# Reading a nanobody interface with a LytR C-terminal domain protein

The target is a LytR C-terminal domain-containing protein from Ignavibacteria.

Target sequence: MSYNLYSKLLPFNSGNKEIISTNSPTTKIQVEVLNGCGVSGIANRLTDFLREKSFDVVNMGNYRSFEIDNSIVIDRSGKLIYAQVIADSIGLNRSNIIQQINKEYLLDVTIILGNDYSQLVPLKKRS

Starting nanobody, numbered sequentially rather than by an antibody scheme: QVQLQESGGGLVQAGGSLRLSCAASGRTSSILIMGWFRQAPGKEREFVAAISWSGDRTNYADSVKGRFTISRDNAKNTVYLQMNSLKPEDTAVYYCAAIRKGYGAGRYDYWGQGTQVTVSS

Predicted starting complex, target first:
Amino acid sequence: MSYNLYSKLLPFNSGNKEIISTNSPTTKIQVEVLNGCGVSGIANRLTDFLREKSFDVVNMGNYRSFEIDNSIVIDRSGKLIYAQVIADSIGLNRSNIIQQINKEYLLDVTIILGNDYSQLVPLKKRS
Amino acid sequence: QVQLQESGGGLVQAGGSLRLSCAASGRTSSILIMGWFRQAPGKEREFVAAISWSGDRTNYADSVKGRFTISRDNAKNTVYLQMNSLKPEDTAVYYCAAIRKGYGAGRYDYWGQGTQVTVSS
């Protein structure tokens, strides 16, 4: 399989105005959190963190596979900056961002938690 | 579970309008997103429009933007697709579909049986 792991920042479509500006009553990155490692409660823990950071978690659930080794951030809307903000916020390397635009999902970013979940900032043990 | 029933399909002349309805029944509280897809003969099924069950988020395929409007009637558990300025290229079987809560958004798991839309030139 030859996925291109280096995604280009897609230009904002002039017919699909992105509103992060003052023209929107509230501008929040809309996020989906999926458990891809099978650890009970892990998606809920990340969701709590994201909501405290004012991200809008619109769905939480299980990925189709629990065999994800490395956590993934997926740009769903073409607003790559949103995916970068999410990755930075959770301590995931930006090289783990992929772009898979899906207008039908009505969200900006999907997070799939992998077996490396404990390396993510909000899911580490506090020292 | 959730059952979906489309209605409102038919034959219409190019430039005309048609309104599709999708009635949801069963465990409708489990619905996260409702969508419309279409499939022309010999082609893959393609996305048309989607609306969140709360009604506050929508999106459209580029080919229908400005012509089609998706909306929801919370009281009737019904989603509508208003199709204006119809073109022969819009001819297809239109399917209503739903994503349930608690699974990834890439899982439209509930589907209606489809309603035919035919746009004559």
């Amino acid at each position: 399989m030859s996925y291109n792991l280096y995604s280009k920042l897609l230009p904002f479509n002039s017919g699909n105005k992105e509103i992060i500006s003052t023209n929107s009553p509230t501008t929040k990155i809309q996020v989906e959190v999926l458990n891809g490692c099978g650890v009970s409660g892990i998606a809920n823990r990340l969701t709590d963190f994201l909501r405290e950071k004012s991200f809008d978690v619109v769905n939480m659930g299980n990925y189709r596979s629990f065999e994800i080794d490395n956590s993934i951030v997926i740009d769903r809307s073409g607003k790559l900056i949103y995916a970068q903000v999410i990755a930075d916020s959770i301590g995931l390397n930006r090289s783990n961002i992929i772009q898979q635009i899906n207008k039908e999902y009505l969200l900006d970013v999907t997070i799939i938690l992998g077996n490396d979940y404990s390396q993510l900032v909000p899911l580490k043990k506090r020292s | 579970q959730v059952q979906l029933q489309e209605s409102g399909g038919g034959l219409v002349q190019a430039g005309g309008s048609l309104r599709l309805s999708c009635a949801a029944s069963g465990r409708t509280s489990s619905i996260l997103i409702m969508g419309w897809f279409r499939q022309a003969p010999g082609k893959e099924r393609e996305f048309v429009a989607a609306i969140s069950w709360s009604g506050d988020r929508t999106n459209y395929a580029d080919s229908v933007k400005g012509r089609f409007t998706i909306s929801r009637d919370n009281a009737k558990n019904t989603v509508y697709l208003q199709m204006n300025s119809l073109k022969p290229e819009d001819t297809a079987v239109y399917y209503c579909a739903a994503i349930r809560k608690g699974y990834g958004a890439g899982r439209y798991d509930y589907w209606g049986q489809g309603t035919q839309v035919t746009v004559s030139s």

All structures and outcomes here come from computation, and none has been measured in an experiment.

## CDR2, CDR3 and the target's K103–Y105 helix

The first mutant is N59K/Y103P. The binder's N59, in CDR2, rests against target K103 and hydrogen-bonds to its backbone, while the backbone of the binder's Y103, in CDR3, bonds to target N59. The mutant scores far below the starting design, which remains the running best. No reliable pose emerges, so reasons must be inferred from chemistry: the new lysine may repel target K103, and proline may distort CDR3.

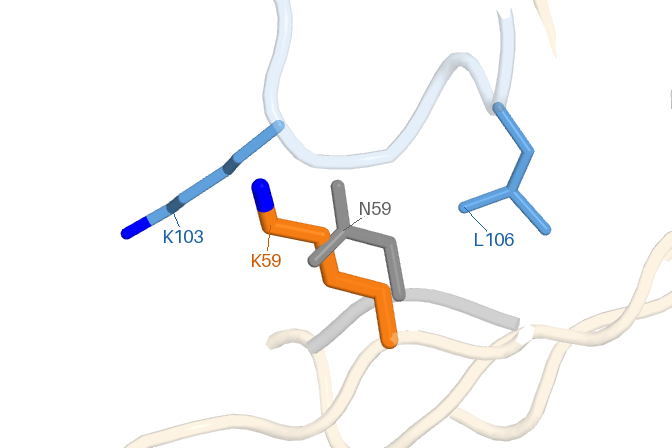
N59K beside target K103 and L106, with the old side chain in gray, the new one in orange and target residues in blue. In every panel, a dashed line is a polar contact in that particular model; some don't hold up in repeat predictions, and the text doesn't count them.

A50Y/Y108S changes a CDR2 alanine that touches target L106 and a CDR3 tyrosine that lies against target E104 and bonds to its backbone. This pair scores far below the running best. The binder cannot be placed with confidence. Tyrosine may be too large for the alanine's space, and serine too short to reach target E104.

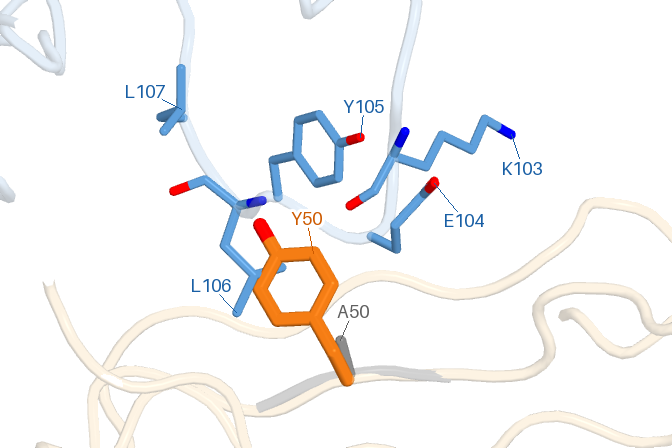
A50Y laid onto the earlier pose, near target K103, E104, Y105, L106 and L107.

In D56S/A105S, the CDR2 aspartate has no steady partner, while the CDR3 alanine touches target Y105 and bonds through its backbone to target E32. The mutant scores about level with the running best and is not kept. Binder S105 adds a side-chain hydrogen bond to target E32 and a backbone bond to target Y105, but binder R107 now approaches the similarly charged target R64. Repulsion, or the cost of stripping water from a hydroxyl, may cancel the gain.

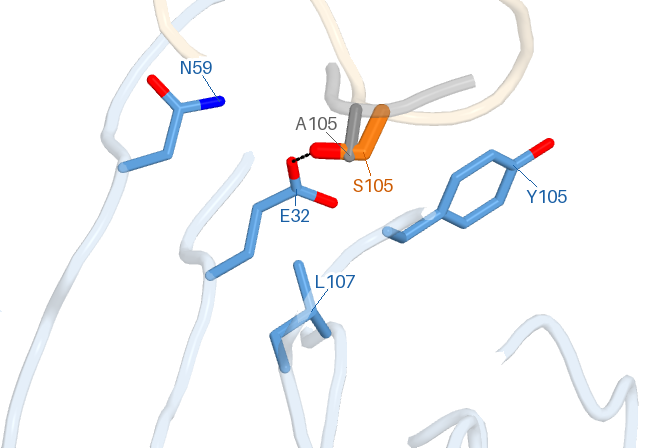
A105S among target E32, N59, Y105 and L107.

## The loops around target Q30, N59 and L106

Next comes R57F/R107H. Binder R57, in CDR2, lies along target Q30, V58 and L106 and bonds to the L106 backbone, whereas binder R107 only grazes target R64. The result scores below the running best. F57 retains just the contact with target Q30, and a backbone bond between binder G102 and target N62 disappears. A rigid ring probably cannot replace arginine's combination of reach and hydrogen bonding, though R107H may contribute.

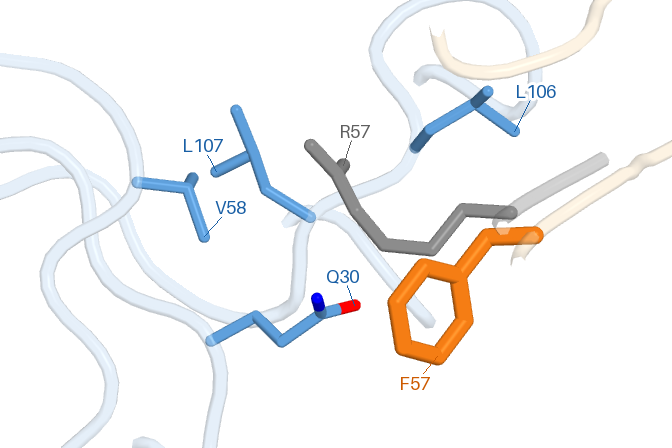
R57F beside target Q30, V58, L106 and L107.

I33K/R57H replaces the same arginine along with a CDR1 isoleucine that sits against target Y105 and L106. It scores far below the running best, and the prediction settles on no trustworthy arrangement. Lysine would bring a charge to a hydrophobic patch and histidine would shorten the reach of position 57, so either could be responsible.

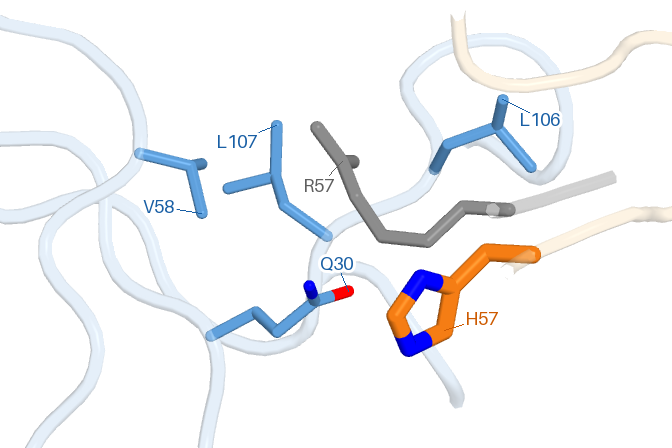
R57H with target Q30, V58, L106 and L107.

G102M/Y108M puts two methionines into CDR3. Binder G102 makes backbone bonds to target N59 and N62, and binder Y108 holds target E104. The mutant scores below the running best. The pose shifts: M102 meets target N59, Y105 and L107, and M108 still touches target E104, but both positions lose their hydrogen bonds. Binder Y103 and A105 lose their backbone bonds too, suggesting that the added packing does not repay the disrupted network.

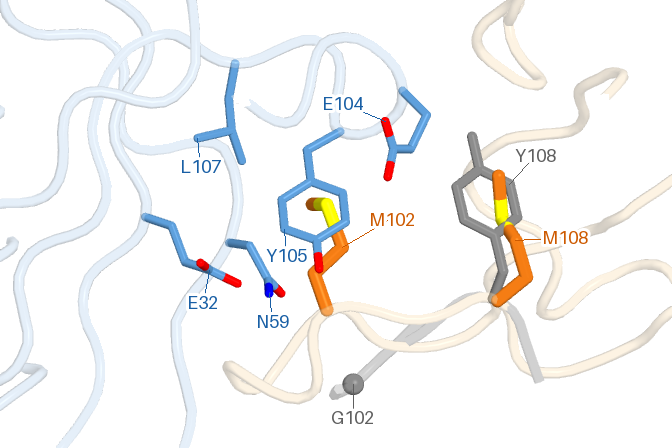
G102M/Y108M near target E32, N59, E104, Y105 and L107, with the old binder laid onto the new pose.

I51P/R57H lies entirely in CDR2, where I51 just brushes target L106 and R57 spans target Q30, V58 and L106. This mutant falls far below the running best, with no dependable pose to inspect. Proline may disturb the strand leading into the loop, compounding the loss of arginine, but the two effects cannot be separated.

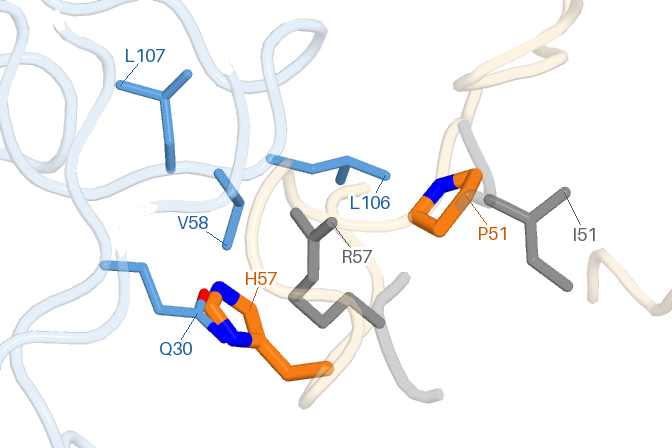
I51P/R57H laid onto the earlier pose, beside target Q30, V58, L106 and L107.

The single substitution L32F enlarges a CDR1 residue that rests on target N59. It scores about the same as the running best, which is still the starting design. F32 reaches target V58 as well as N59, so there seems to be room for a ring but little reward for it.

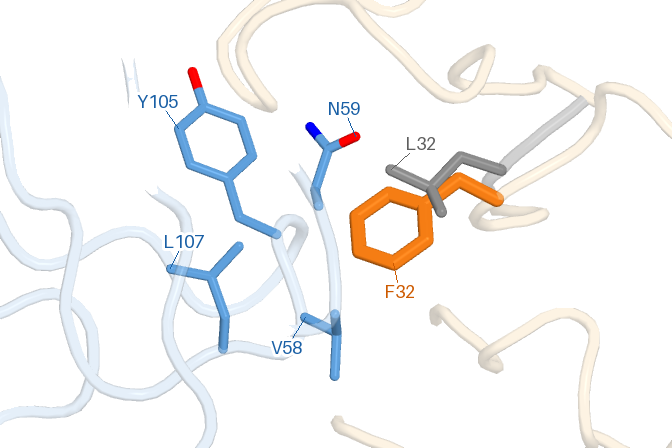
L32F near target V58, N59, Y105 and L107.

## CDR3 and its neighbors around target E32 and Y105

Y103K/A105V alters two CDR3 residues whose backbones bond to target N59 and E32, respectively; the alanine also touches target Y105. The mutant scores above the running best and takes its place. Both backbone bonds survive, although binder G102 loses its bond to target N62. V105 nestles against target E32, Y105 and L107, and binder I99 now meets target Y105. Valine plausibly fills space that alanine leaves open, but the lysine may share the credit.

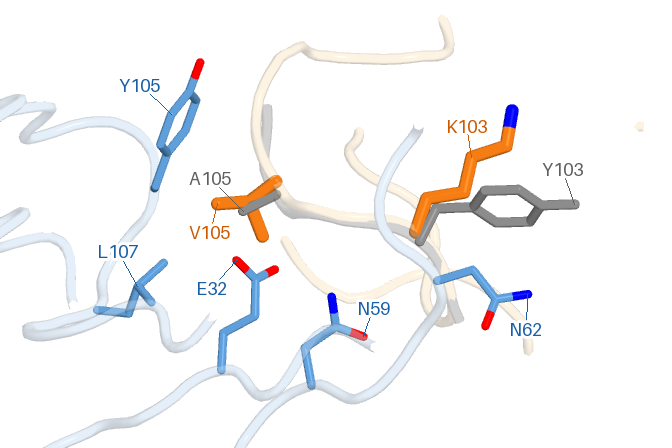
Y103K/A105V among target E32, N59, N62, Y105 and L107.

On this background, R57P/G104Y replaces the arginine, now hydrogen-bonded to target Q30 and the L106 backbone, and a CDR3 glycine that scarcely reaches target E32, L34 and N62. The pair scores far below the running best. Y104 finds target L34, Y63 and R64, while P57 all but loses target Q30 and L106. The lost CDR2 contacts are a likely cause, and could mask whatever the tyrosine offers.

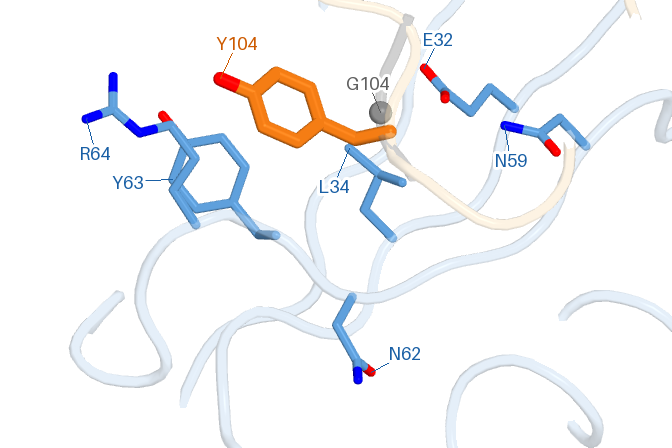
G104Y with target E32, L34, N59, N62, Y63 and R64.

K103T/V105Y revisits the lysine whose backbone bonds to target N59 and the valine seated among target E32, Y105 and L107. It scores below the running best. T103 loses the backbone bond. The binder's new Y105 makes backbone bonds to target E32 and Y105, but its packing moves to target R64. The ring may be too bulky for the valine's niche.

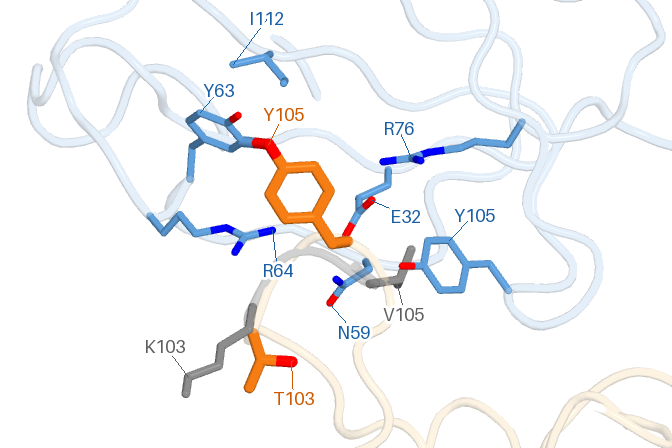
K103T/V105Y near target E32, N59, Y63, R64, R76, Y105 and I112.

L32N/I99Q turns two hydrophobic side chains into amides: binder L32 lies on target N59, and binder I99 on target Y105. The mutant comes in below the running best. Neither amide makes more than glancing contact, binder V105 no longer presses on target E32 or Y105, and binder G106 loses a backbone bond to target Y105. The hydrophobic pair may help seat the rest of CDR3.

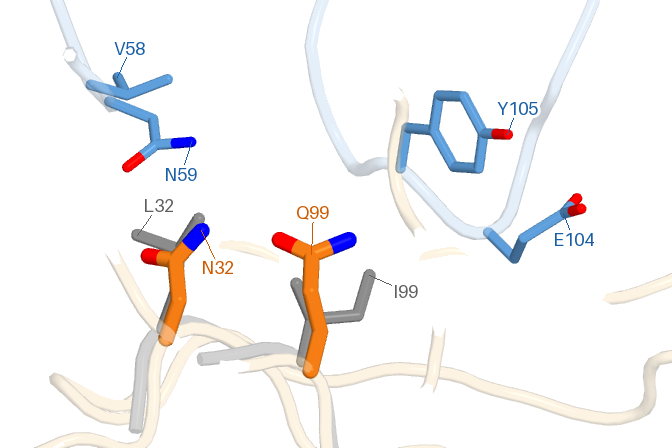
L32N/I99Q beside target V58, N59, E104 and Y105.

## The middle of CDR3 and target L34 and Y63

G104Q gives a side chain to the glycine that skims target E32, L34 and N62. It scores above the running best and is carried forward. Q104 lies against target L34 and Y63, which probably explains the gain. Contacts also rearrange farther away. Binder D56 bonds to target Q30, and binder R57 trades its bond to the target L106 backbone for one to the K28 backbone and a salt bridge with target D108. Framework residues F47 and D62 let go of target K103.

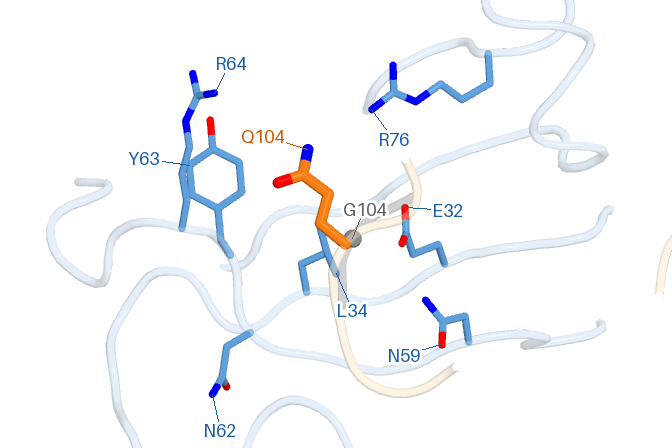
G104Q among target E32, L34, N59, N62, Y63, R64 and R76.

K103L/Q104I replaces that glutamine and the adjacent lysine, whose backbone bonds to target N59. The mutant scores far below the running best. L103 loses the bond, I104 touches target Y63 and R64 but not L34, and binder R57 comes away from target L106. These side chains may change how the loop lies, so greater hydrophobicity need not mean better packing.

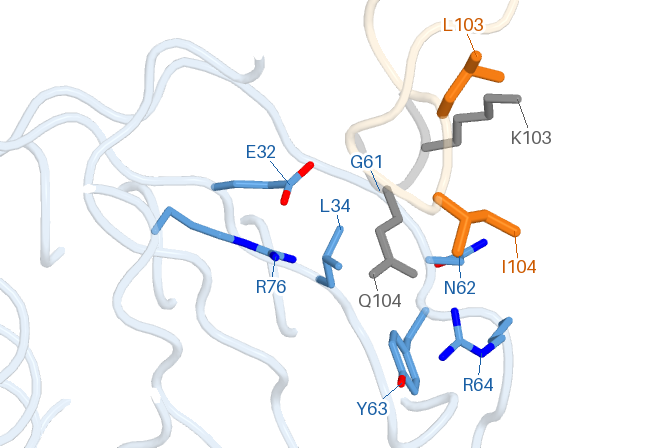
K103L/Q104I near target E32, L34, G61, N62, Y63, R64 and R76.

K103G/V105S shrinks both residues that tie the CDR3 backbone to target N59 and E32. Its score is far below that of the running best. Both backbone bonds vanish, although S105 bonds to target E32 through its side chain and touches target L34. Binder Q104 leaves target L34 and Y63 for R64. Serine was tolerated in place of alanine earlier, so the likely costs are the missing valine bulk and a loop loosened by glycine.

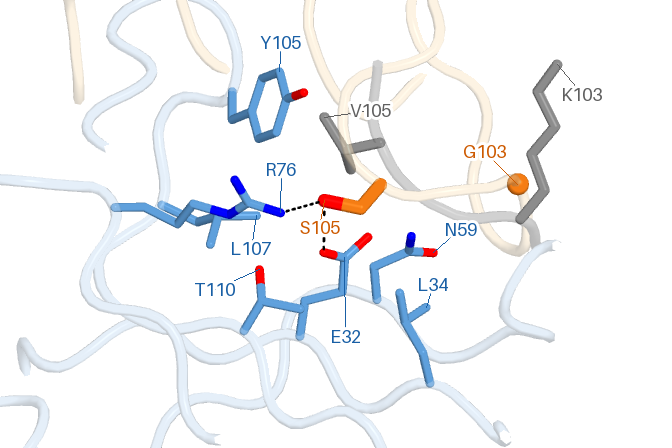
K103G/V105S with target E32, L34, N59, R76, Y105, L107 and T110.

R100E/Q104Y reverses the charge of a CDR3 residue with no steady target contact and replaces the glutamine on target L34 and Y63. Scoring above the running best, it becomes the new one. Y104 contacts target L34, Y63, R76 and T110 and hydrogen-bonds to target Q100. The backbones of binder V105 and R107 gain bonds to target R76 and Y105, respectively. A broad ring with a polar tip appears to suit this surface. Binder E100 finds no steady partner, though its charge could still matter.

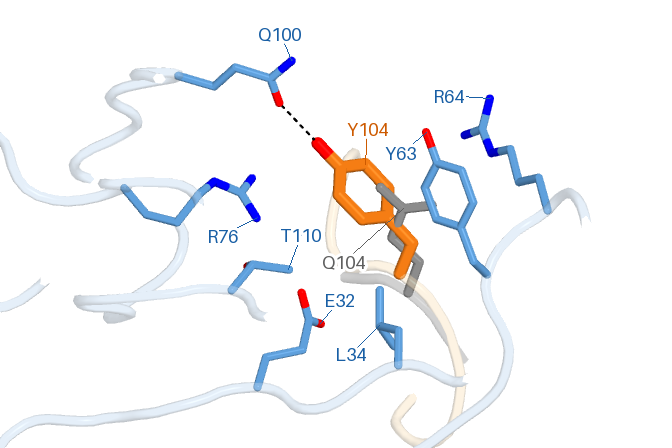
Q104Y among target E32, L34, Y63, R64, R76, Q100 and T110.

## Contacts around target Y105 and L106

I33L/V105N changes the CDR1 isoleucine on target Y105 and L106, and the valine that touches target E32 and Y105 while its backbone bonds to target E32 and R76. This mutant scores far below the running best. L33 keeps both partners, but N105 merely brushes target R64, and binder Y104 loses target R76, Q100 and T110. That pattern points to asparagine unseating CDR3, without isolating it as the cause.

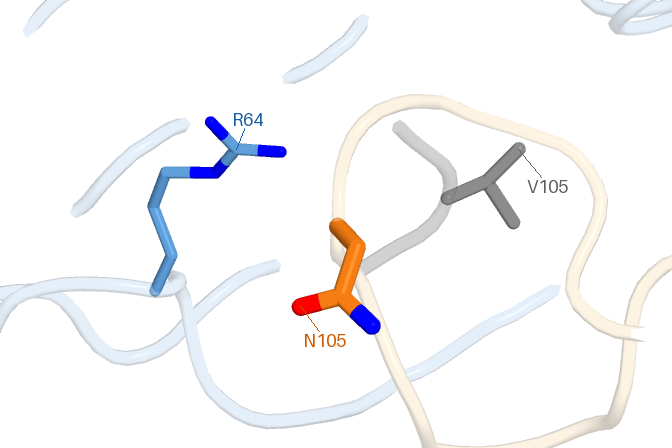
V105N near target R64, with the old binder laid onto the new pose.

In R57T/K101H, the arginine being replaced lies along target Q30, V58 and L106, bonding to Q30 and the L106 backbone, while the CDR3 lysine hardly meets target N59. The mutant lands far below the running best. T57 retains only packing with target L106, and H101 stays marginal. Binder I99 and Y104 also lose contact with target Y105 and R76, respectively. Threonine is probably too short to do the arginine's job.

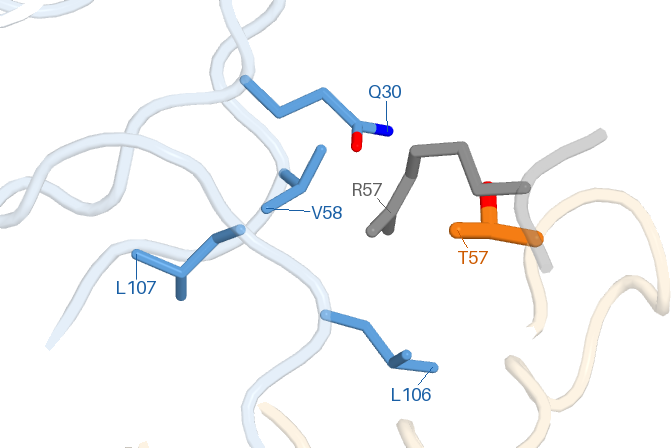
R57T beside target Q30, V58, L106 and L107.

## What this target wants from a binder

The best design overall carries R100E/Y103K/G104Y/A105V. It scores far above the starting design, and its interface is predicted with confidence.

Final sequence: QVQLQESGGGLVQAGGSLRLSCAASGRTSSILIMGWFRQAPGKEREFVAAISWSGDRTNYADSVKGRFTISRDNAKNTVYLQMNSLKPEDTAVYYCAAIEKGKYVGRYDYWGQGTQVTVSS

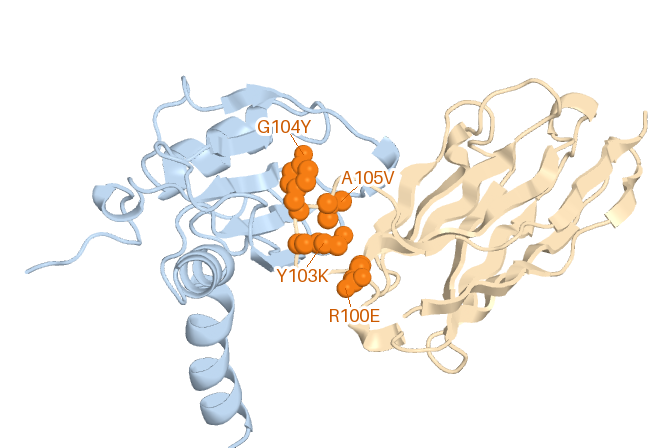
The whole final complex, with the target in pale blue, the binder in pale orange and side chains that differ from the start as orange spheres.

The predictions favor a CDR3 whose backbone hydrogen-bonds to the target, from binder positions 102 and 103 to target N59, from 105 to target E32 and R76, and from 106 and 107 to target Y105. Within that loop they favor glycine at 102, a compact hydrophobic valine at 105, and a side chain at 104 that covers target L34 and Y63. Glutamine at 104 helps on its own, and tyrosine, introduced alongside R100E, does better still. Tyrosine and lysine both preserve the backbone bond at 103, whereas the mutants with threonine, leucine or glycine lose it.

Around this core, the predictions favor keeping the long, hydrogen-bonding binder R57 across target Q30, V58 and L106. Every mutant that replaces it scores lower, although each also carries a second substitution. They likewise favor hydrophobic residues at binder positions 32, 33 and 99, a small residue at 50, and binder N59 and Y108 to bond with the backbone of the target helix.

The changes to avoid, judging from paired substitutions, are prolines in the contacting loops, charges or amides at the hydrophobic positions, and bulk that gains side-chain contacts at the expense of CDR3's backbone bonds.